Q: The target is carbon monoxide dehydrogenase, with this sequence: MKLENRCLVPADRDTTWALVMDIPRVATCVPGIEDVTAEDEDRFQAVMKVRIGPISLNLAGTIQVLEQDEAKGEASFLVEASDRRVGGAVRTNITMQLAPQADNQTELIIVSDTNFMGRLGELGQPIIRRKANTTMQDFARNLAQQVSSPSA

The starting minibinder has this sequence: GLSFEDELLVKITIDRALNEGAELVRIDNLKLAKKLFRKLSKLAKENNIKAYAFKFDEDDDNYQEFDDETFEKYDGDPDDTINLYFIKQ

Predicted structure:
Amino acid sequence: MKLENRCLVPADRDTTWALVMDIPRVATCVPGIEDVTAEDEDRFQAVMKVRIGPISLNLAGTIQVLEQDEAKGEASFLVEASDRRVGGAVRTNITMQLAPQADNQTELIIVSDTNFMGRLGELGQPIIRRKANTTMQDFARNLAQQVSSPSA
Amino acid sequence: GLSFEDELLVKITIDRALNEGAELVRIDNLKLAKKLFRKLSKLAKENNIKAYAFKFDEDDDNYQEFDDETFEKYDGDPDDTINLYFIKQ
């Protein structure tokens, strides 16, 4: 399942880059994210609580920075997570790009390609796609608020 | 009654809920979903498994949730997509 999400961050490109590459900090913008811890410079553990109707998921896994090119404003990530009760796993490849819009505005473009394994794949693509898009919209809103009120 | 394939699905669904903690079945036919849930909800109760029937409309923030009594009385579209969810208590 491949999704593209675009949002405007009310900051210049360099400020936006610094924020989005600070994985523990930017992760707090993701709804349902908990317990983000660094394993090393490019690898993090996290849990994401997700609800889909009556189904409650605890997706526990890792975030790995695969590549970053600050000059181009581009980065890629691998996210792998699983929920033991539902009996499934998720693997997501994320590509991120920054595009300057104005003096204090940067467009953040996120492309995600998610593969579902086991029972999680049986939930149906339209439902999961809608949930993923809503999550990214909330992330964008929270990120914009962090830039306007940078308290940590 | 149920077809052989549907009876097998009933057995597999309960076995997976017991052994793995949860199971989800998607059915694109309201009549079949009712037939399956009637048997599955009974077996779930016998095994301390909580059972739900639910449907999403085209907006992901809106869904209808049913138990065995309310689903039996649900008068919906024959082509409704029903999700049957089973979780071990």

A: All structures and binding outcomes here are computed predictions, not measurements.

Q: What does Y85N do in the binder's fourth strand?

A: It is predicted to be very harmful. Tyr85 rests against the target's Ile55, and with asparagine there, no reliable binding arrangement emerges. A small polar side chain probably cannot replace the ring against this hydrophobic residue.

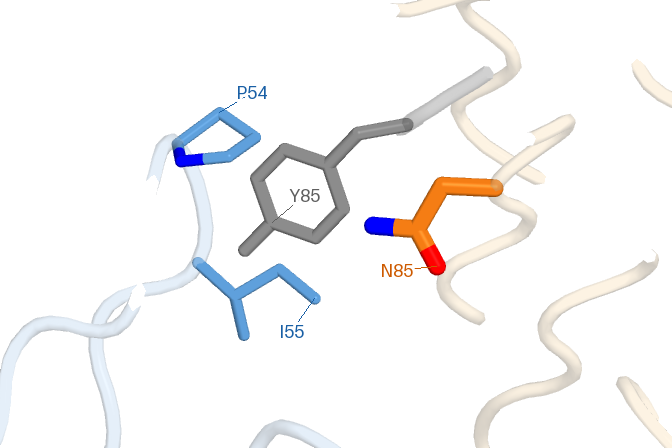
Y85N is shown near target Pro54 and Ile55, with the old side chain gray, the new one orange and target residues blue. Here and below, any dashes link polar atoms that lie close in one sampled model; a bond that most other predictions lack is treated as absent in the text.

Q: How does F56V fare in the second strand?

A: This mutation is predicted to be harmful. Phe56 touches the target's Ile52, Gly53 and Ile127, whereas the valine variant cannot be placed with confidence. Valine is still hydrophobic, but may be too short to span those residues.

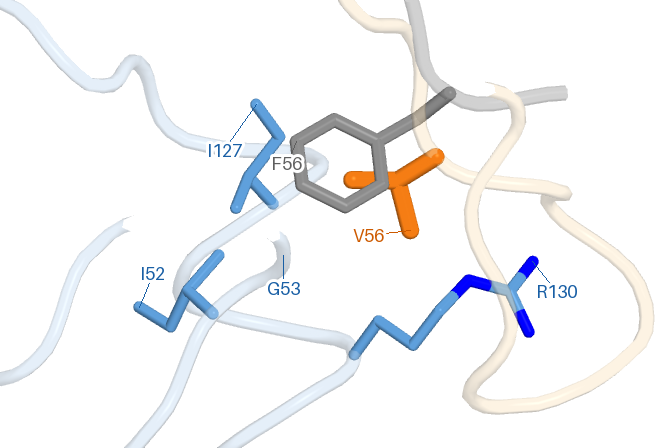
F56V is shown with target Ile52, Gly53, Ile127 and Arg130.

Q: What about N83D, in the fourth strand?

A: It is also predicted to be harmful. Asn83 has no consistent target contact, and aspartate leaves the binder's placement uncertain, so the contacts do not explain the loss.

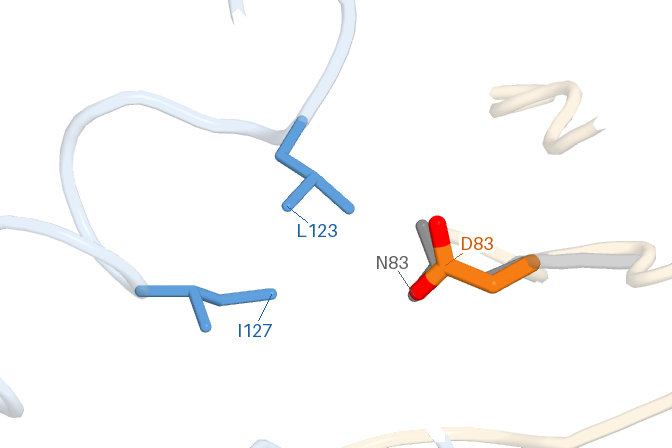
N83D appears beside target Leu123 and Ile127.

Q: And A22G, in the first strand?

A: That one is predicted to be harmless, with no real gain, so the starting design remains the baseline. Ala22 only grazes the target's Arg85 and Val86. Glycine still brushes Arg85, while binder Phe56 picks up contact with target Leu123. The methyl group seems to contribute little.

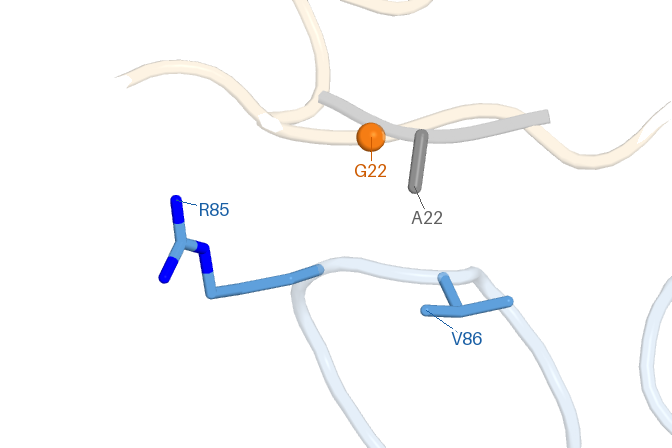
A22G is shown with target Arg85 and Val86.

Q: What happens next door with E23D?

A: The change is predicted to be neutral and is not kept. Glu23 lies against the target's Arg119 and forms a salt bridge with it, but also sits near the target's negatively charged Glu122. Aspartate keeps the bridge while losing both the packing and the close like charge, effects that may cancel.

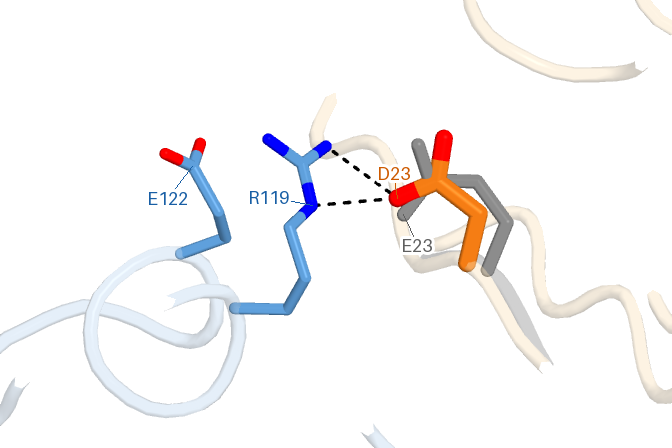
E23D is drawn with target Arg119 and Glu122.

Q: How does N83F compare with the baseline?

A: It is predicted to be helpful, and this variant becomes the baseline. Where asparagine has no lasting partner, phenylalanine settles against the target's Leu123 and Ile127. Covering these hydrophobic helix residues with a nonpolar ring probably accounts for the gain.

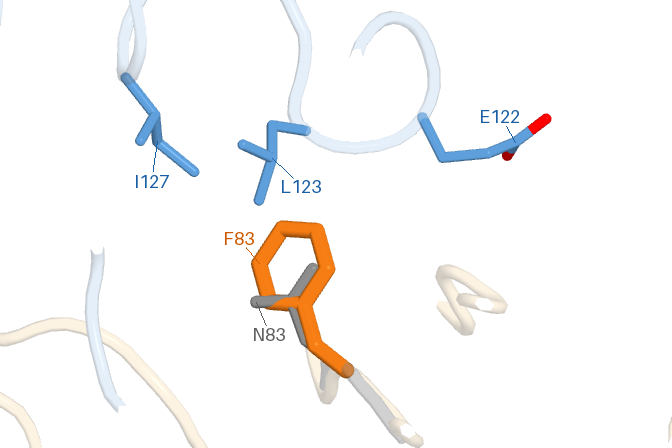
N83F appears with target Glu122, Leu123 and Ile127.

Q: What does R16Y do in the binder's first helix?

A: The prediction is that it is harmful. Arg16 sits near the target's Arg119, another positive charge. Tyrosine removes that pairing and leans on Arg119, and binder Glu23 gains packing there too. These changes look favorable, so the contacts leave the result unexplained.

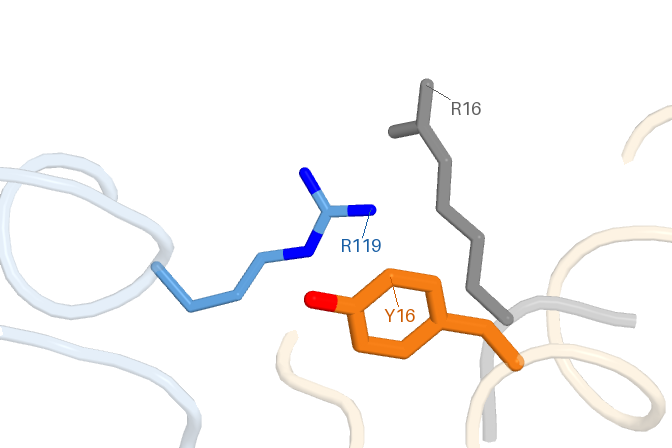
R16Y is shown beside target Arg119.

Q: Back in the first strand, what about A22Q?

A: Glutamine is predicted to be harmful. In the current baseline, Ala22 fits against the target's Val86 and makes a backbone hydrogen bond to its Arg119. Glutamine lies against target Arg85 instead, while binder Tyr52 loses contact with target Pro54 and binder Ile87 loses Arg85. Since glycine is tolerated in the starting design, the trouble may be bulk that disturbs neighboring contacts.

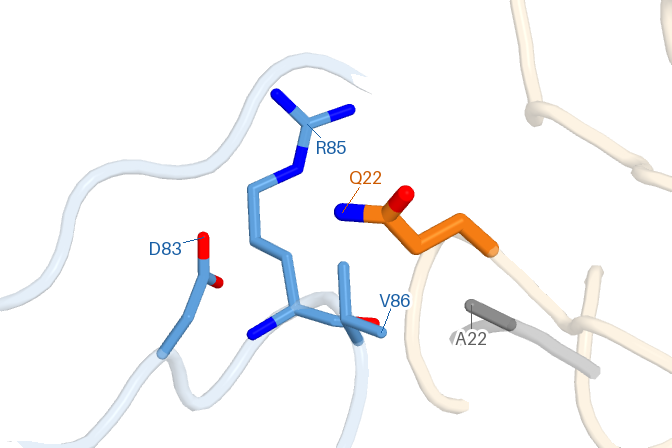
A22Q is drawn with target Asp83, Arg85 and Val86.

Q: What is the effect of the loop mutation N29S?

A: It is predicted to be harmless but brings no benefit, so Asn29 stays. Neither asparagine nor serine engages the target consistently.

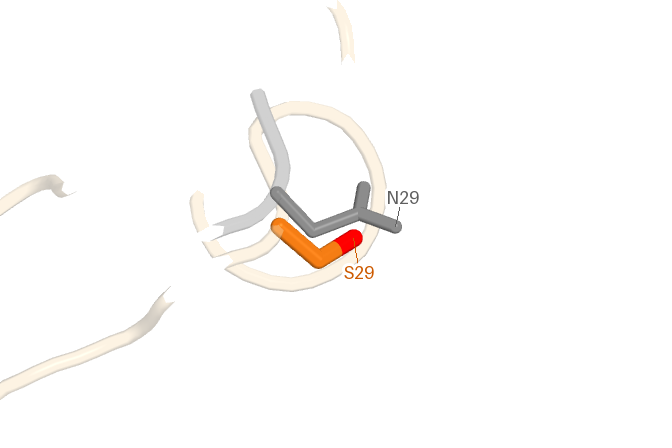
N29S is shown with no target residue close enough to draw.

Q: And D60F, in the loop after the second strand?

A: This is predicted to be helpful, and it joins N83F in the baseline. Asp60 makes a backbone hydrogen bond to the target's Arg130, whereas phenylalanine lies across the target's Pro126, Ile127 and Arg130. The ring probably extends the nonpolar coverage of this helix, where even arginine offers a hydrocarbon stretch to rest on.

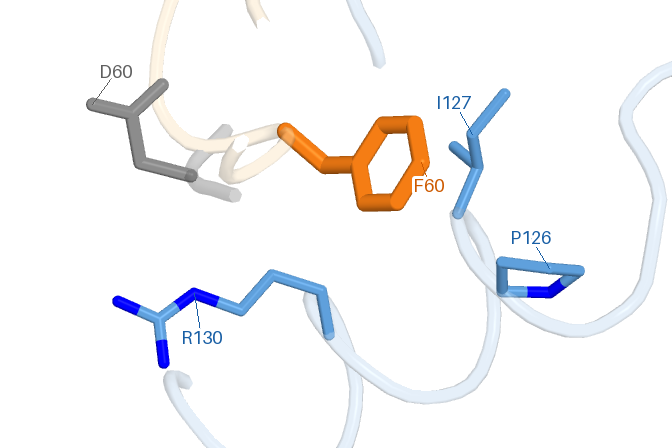
D60F is shown with target Pro126, Ile127 and Arg130, with the old binder laid onto the new pose.

Q: What happens with F83K?

A: Lysine here is predicted to be severely harmful. Phe83's packing against the target's Leu123 and Ile127 gives way to a hydrogen bond to the Leu123 backbone, and binder Tyr63 gains one to the backbone of target Gly53. Those bonds apparently cannot repay losing the ring and placing a charge beside hydrophobic side chains.

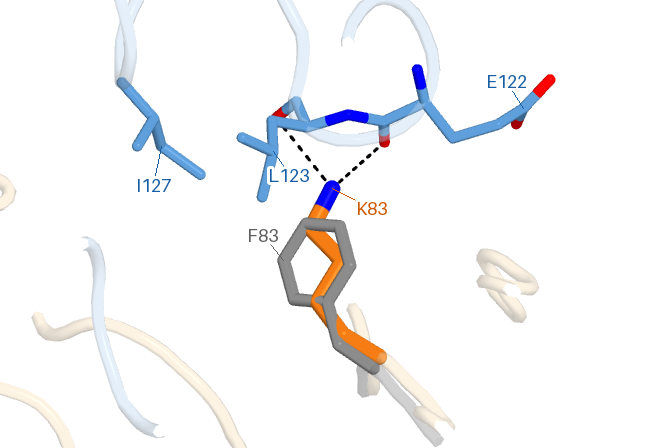
F83K appears with target Glu122, Leu123 and Ile127.

Q: How does Y85F fare?

A: It is predicted to be helpful and is carried forward with N83F and D60F. Phenylalanine keeps tyrosine's contact with the target's Ile55 and adds its Val86. Together with the asparagine result, this suggests that the site needs the ring and is better served without a polar hydroxyl.

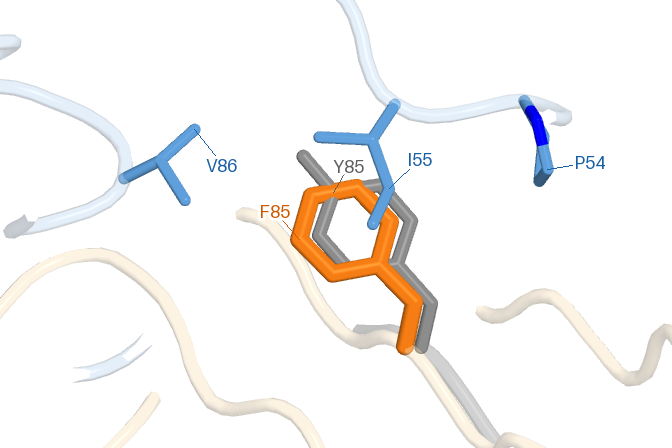
Y85F is drawn with target Pro54, Ile55 and Val86.

Q: What does F56S do to this baseline?

A: The mutation is predicted to be very harmful. Without the ring that meets the target's Ile52, Gly53 and Ile127, the binder has no convincing position on the target. Serine is both small and polar, and valine's result suggests that even a nonpolar residue needs enough size here.

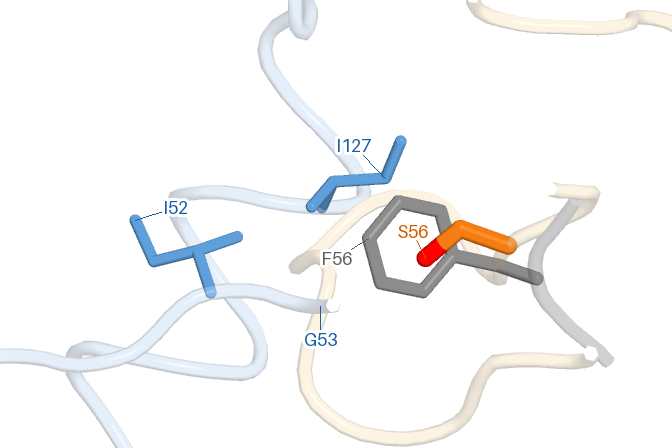
F56S is shown with target Ile52, Gly53 and Ile127, with the variant laid onto the earlier design's pose.

Q: What about I87E, in the fourth strand?

A: It is predicted to be harmful. Ile87 rests against the target's Arg85, and glutamate forms a salt bridge with it instead. Elsewhere, binder Ala22 loses its backbone hydrogen bond to target Arg119, and binder Leu24 loses contact with target Glu122. Arg119 gains packing from binder Glu23 but also a nearby like charge in binder Arg16, while binder Arg26 gains a hydrogen bond to the backbone of target Leu123. The new salt bridge seems to be worth less than the contacts given up.

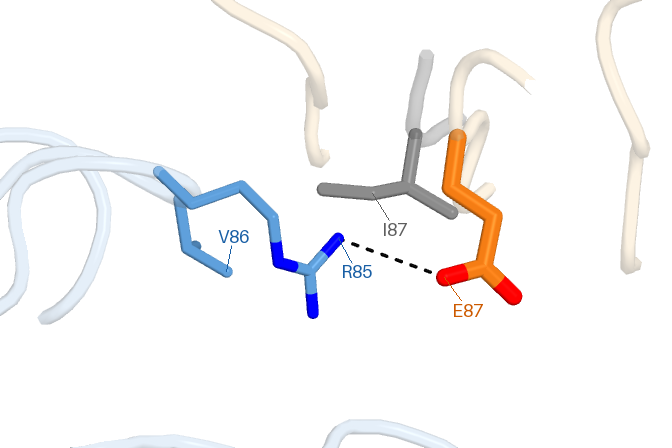
I87E appears beside target Arg85 and Val86.

Q: And F54A, in the second strand?

A: Alanine is predicted to be highly harmful. Binder Phe54 covers the target's Pro54 and Ile55, and trimming it to a methyl group leaves no dependable model of the complex. Aromatic rings pack well against proline, which may be why this one matters.

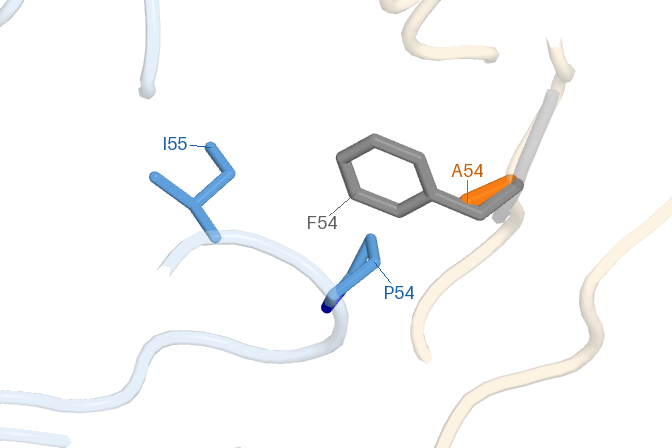
F54A is shown with target Pro54 and Ile55.

Q: How does F83S compare with the baseline?

A: This variant is predicted to be harmful. Serine loses the ring's contacts with the target's Leu123 and Ile127 and forms nothing stable in their place. The loss is milder than with lysine, perhaps because serine brings no charge to the patch.

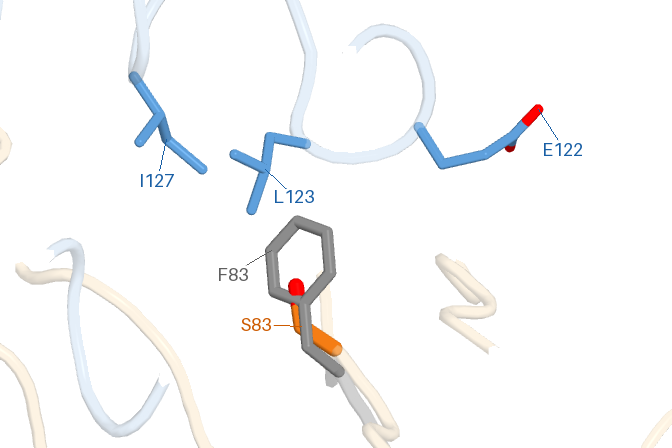
F83S is drawn with target Glu122, Leu123 and Ile127.

Q: What does the loop mutation D59F do?

A: It is predicted to be neutral, so the baseline keeps Asp59. Both side chains only skim the target's Arg130, although binder Arg26 gains a hydrogen bond to the backbone of target Leu123. Unlike its neighbor at position 60, this ring seems to find little surface to cover.

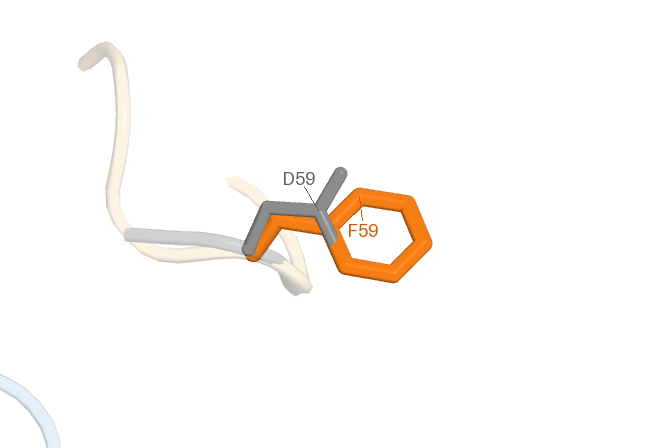
D59F is shown with no target residue near enough to draw.

Q: Which design is best overall?

A: The variant with D60F+N83F+Y85F, which is predicted to be far better than the start. Its sequence is: GLSFEDELLVKITIDRALNEGAELVRIDNLKLAKKLFRKLSKLAKENNIKAYAFKFDEDFDNYQEFDDETFEKYDGDPDDTIFLFFIKQ

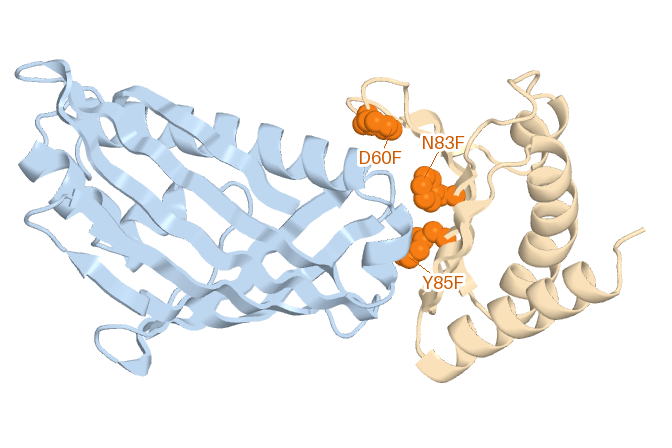
The whole final complex is shown with the target pale blue, the binder pale orange and the side chains changed by D60F+N83F+Y85F as orange spheres.

Q: What does this target want from a binder?

A: The predictions favor large nonpolar rings over two adjoining target surfaces. Binder Phe54 and Phe56 cover the target's stretch from Ile52 to Ile55, and binder Phe85 links target Ile55 to Val86. Binder Phe83 and Phe60 cover the target's helical surface at Leu123, Pro126, Ile127 and Arg130, with Phe56 also reaching Ile127. Binder Leu24, Tyr52 and Tyr63 add packing in the confidently modelled complex, though no variant tests them.

Around that core, the predictions favor a small residue at binder position 22 and isoleucine over glutamate at 87. Either acidic residue at 23 can pair with target Arg119. Salt bridges from binder Glu20 to Arg119 and from binder Asp61 to target Arg130 also appear, as does a backbone hydrogen bond from binder Lys88 to target Arg85, all untested.

The predictions argue against shrinking the binder's rings at 54, 56, 83 or 85, placing a charge at 83, adding bulk at 22, or putting tyrosine at 16. A new hydrogen bond or salt bridge is not expected to make up for lost packing at these sites, and an added ring appears useful only where it has target surface to rest on.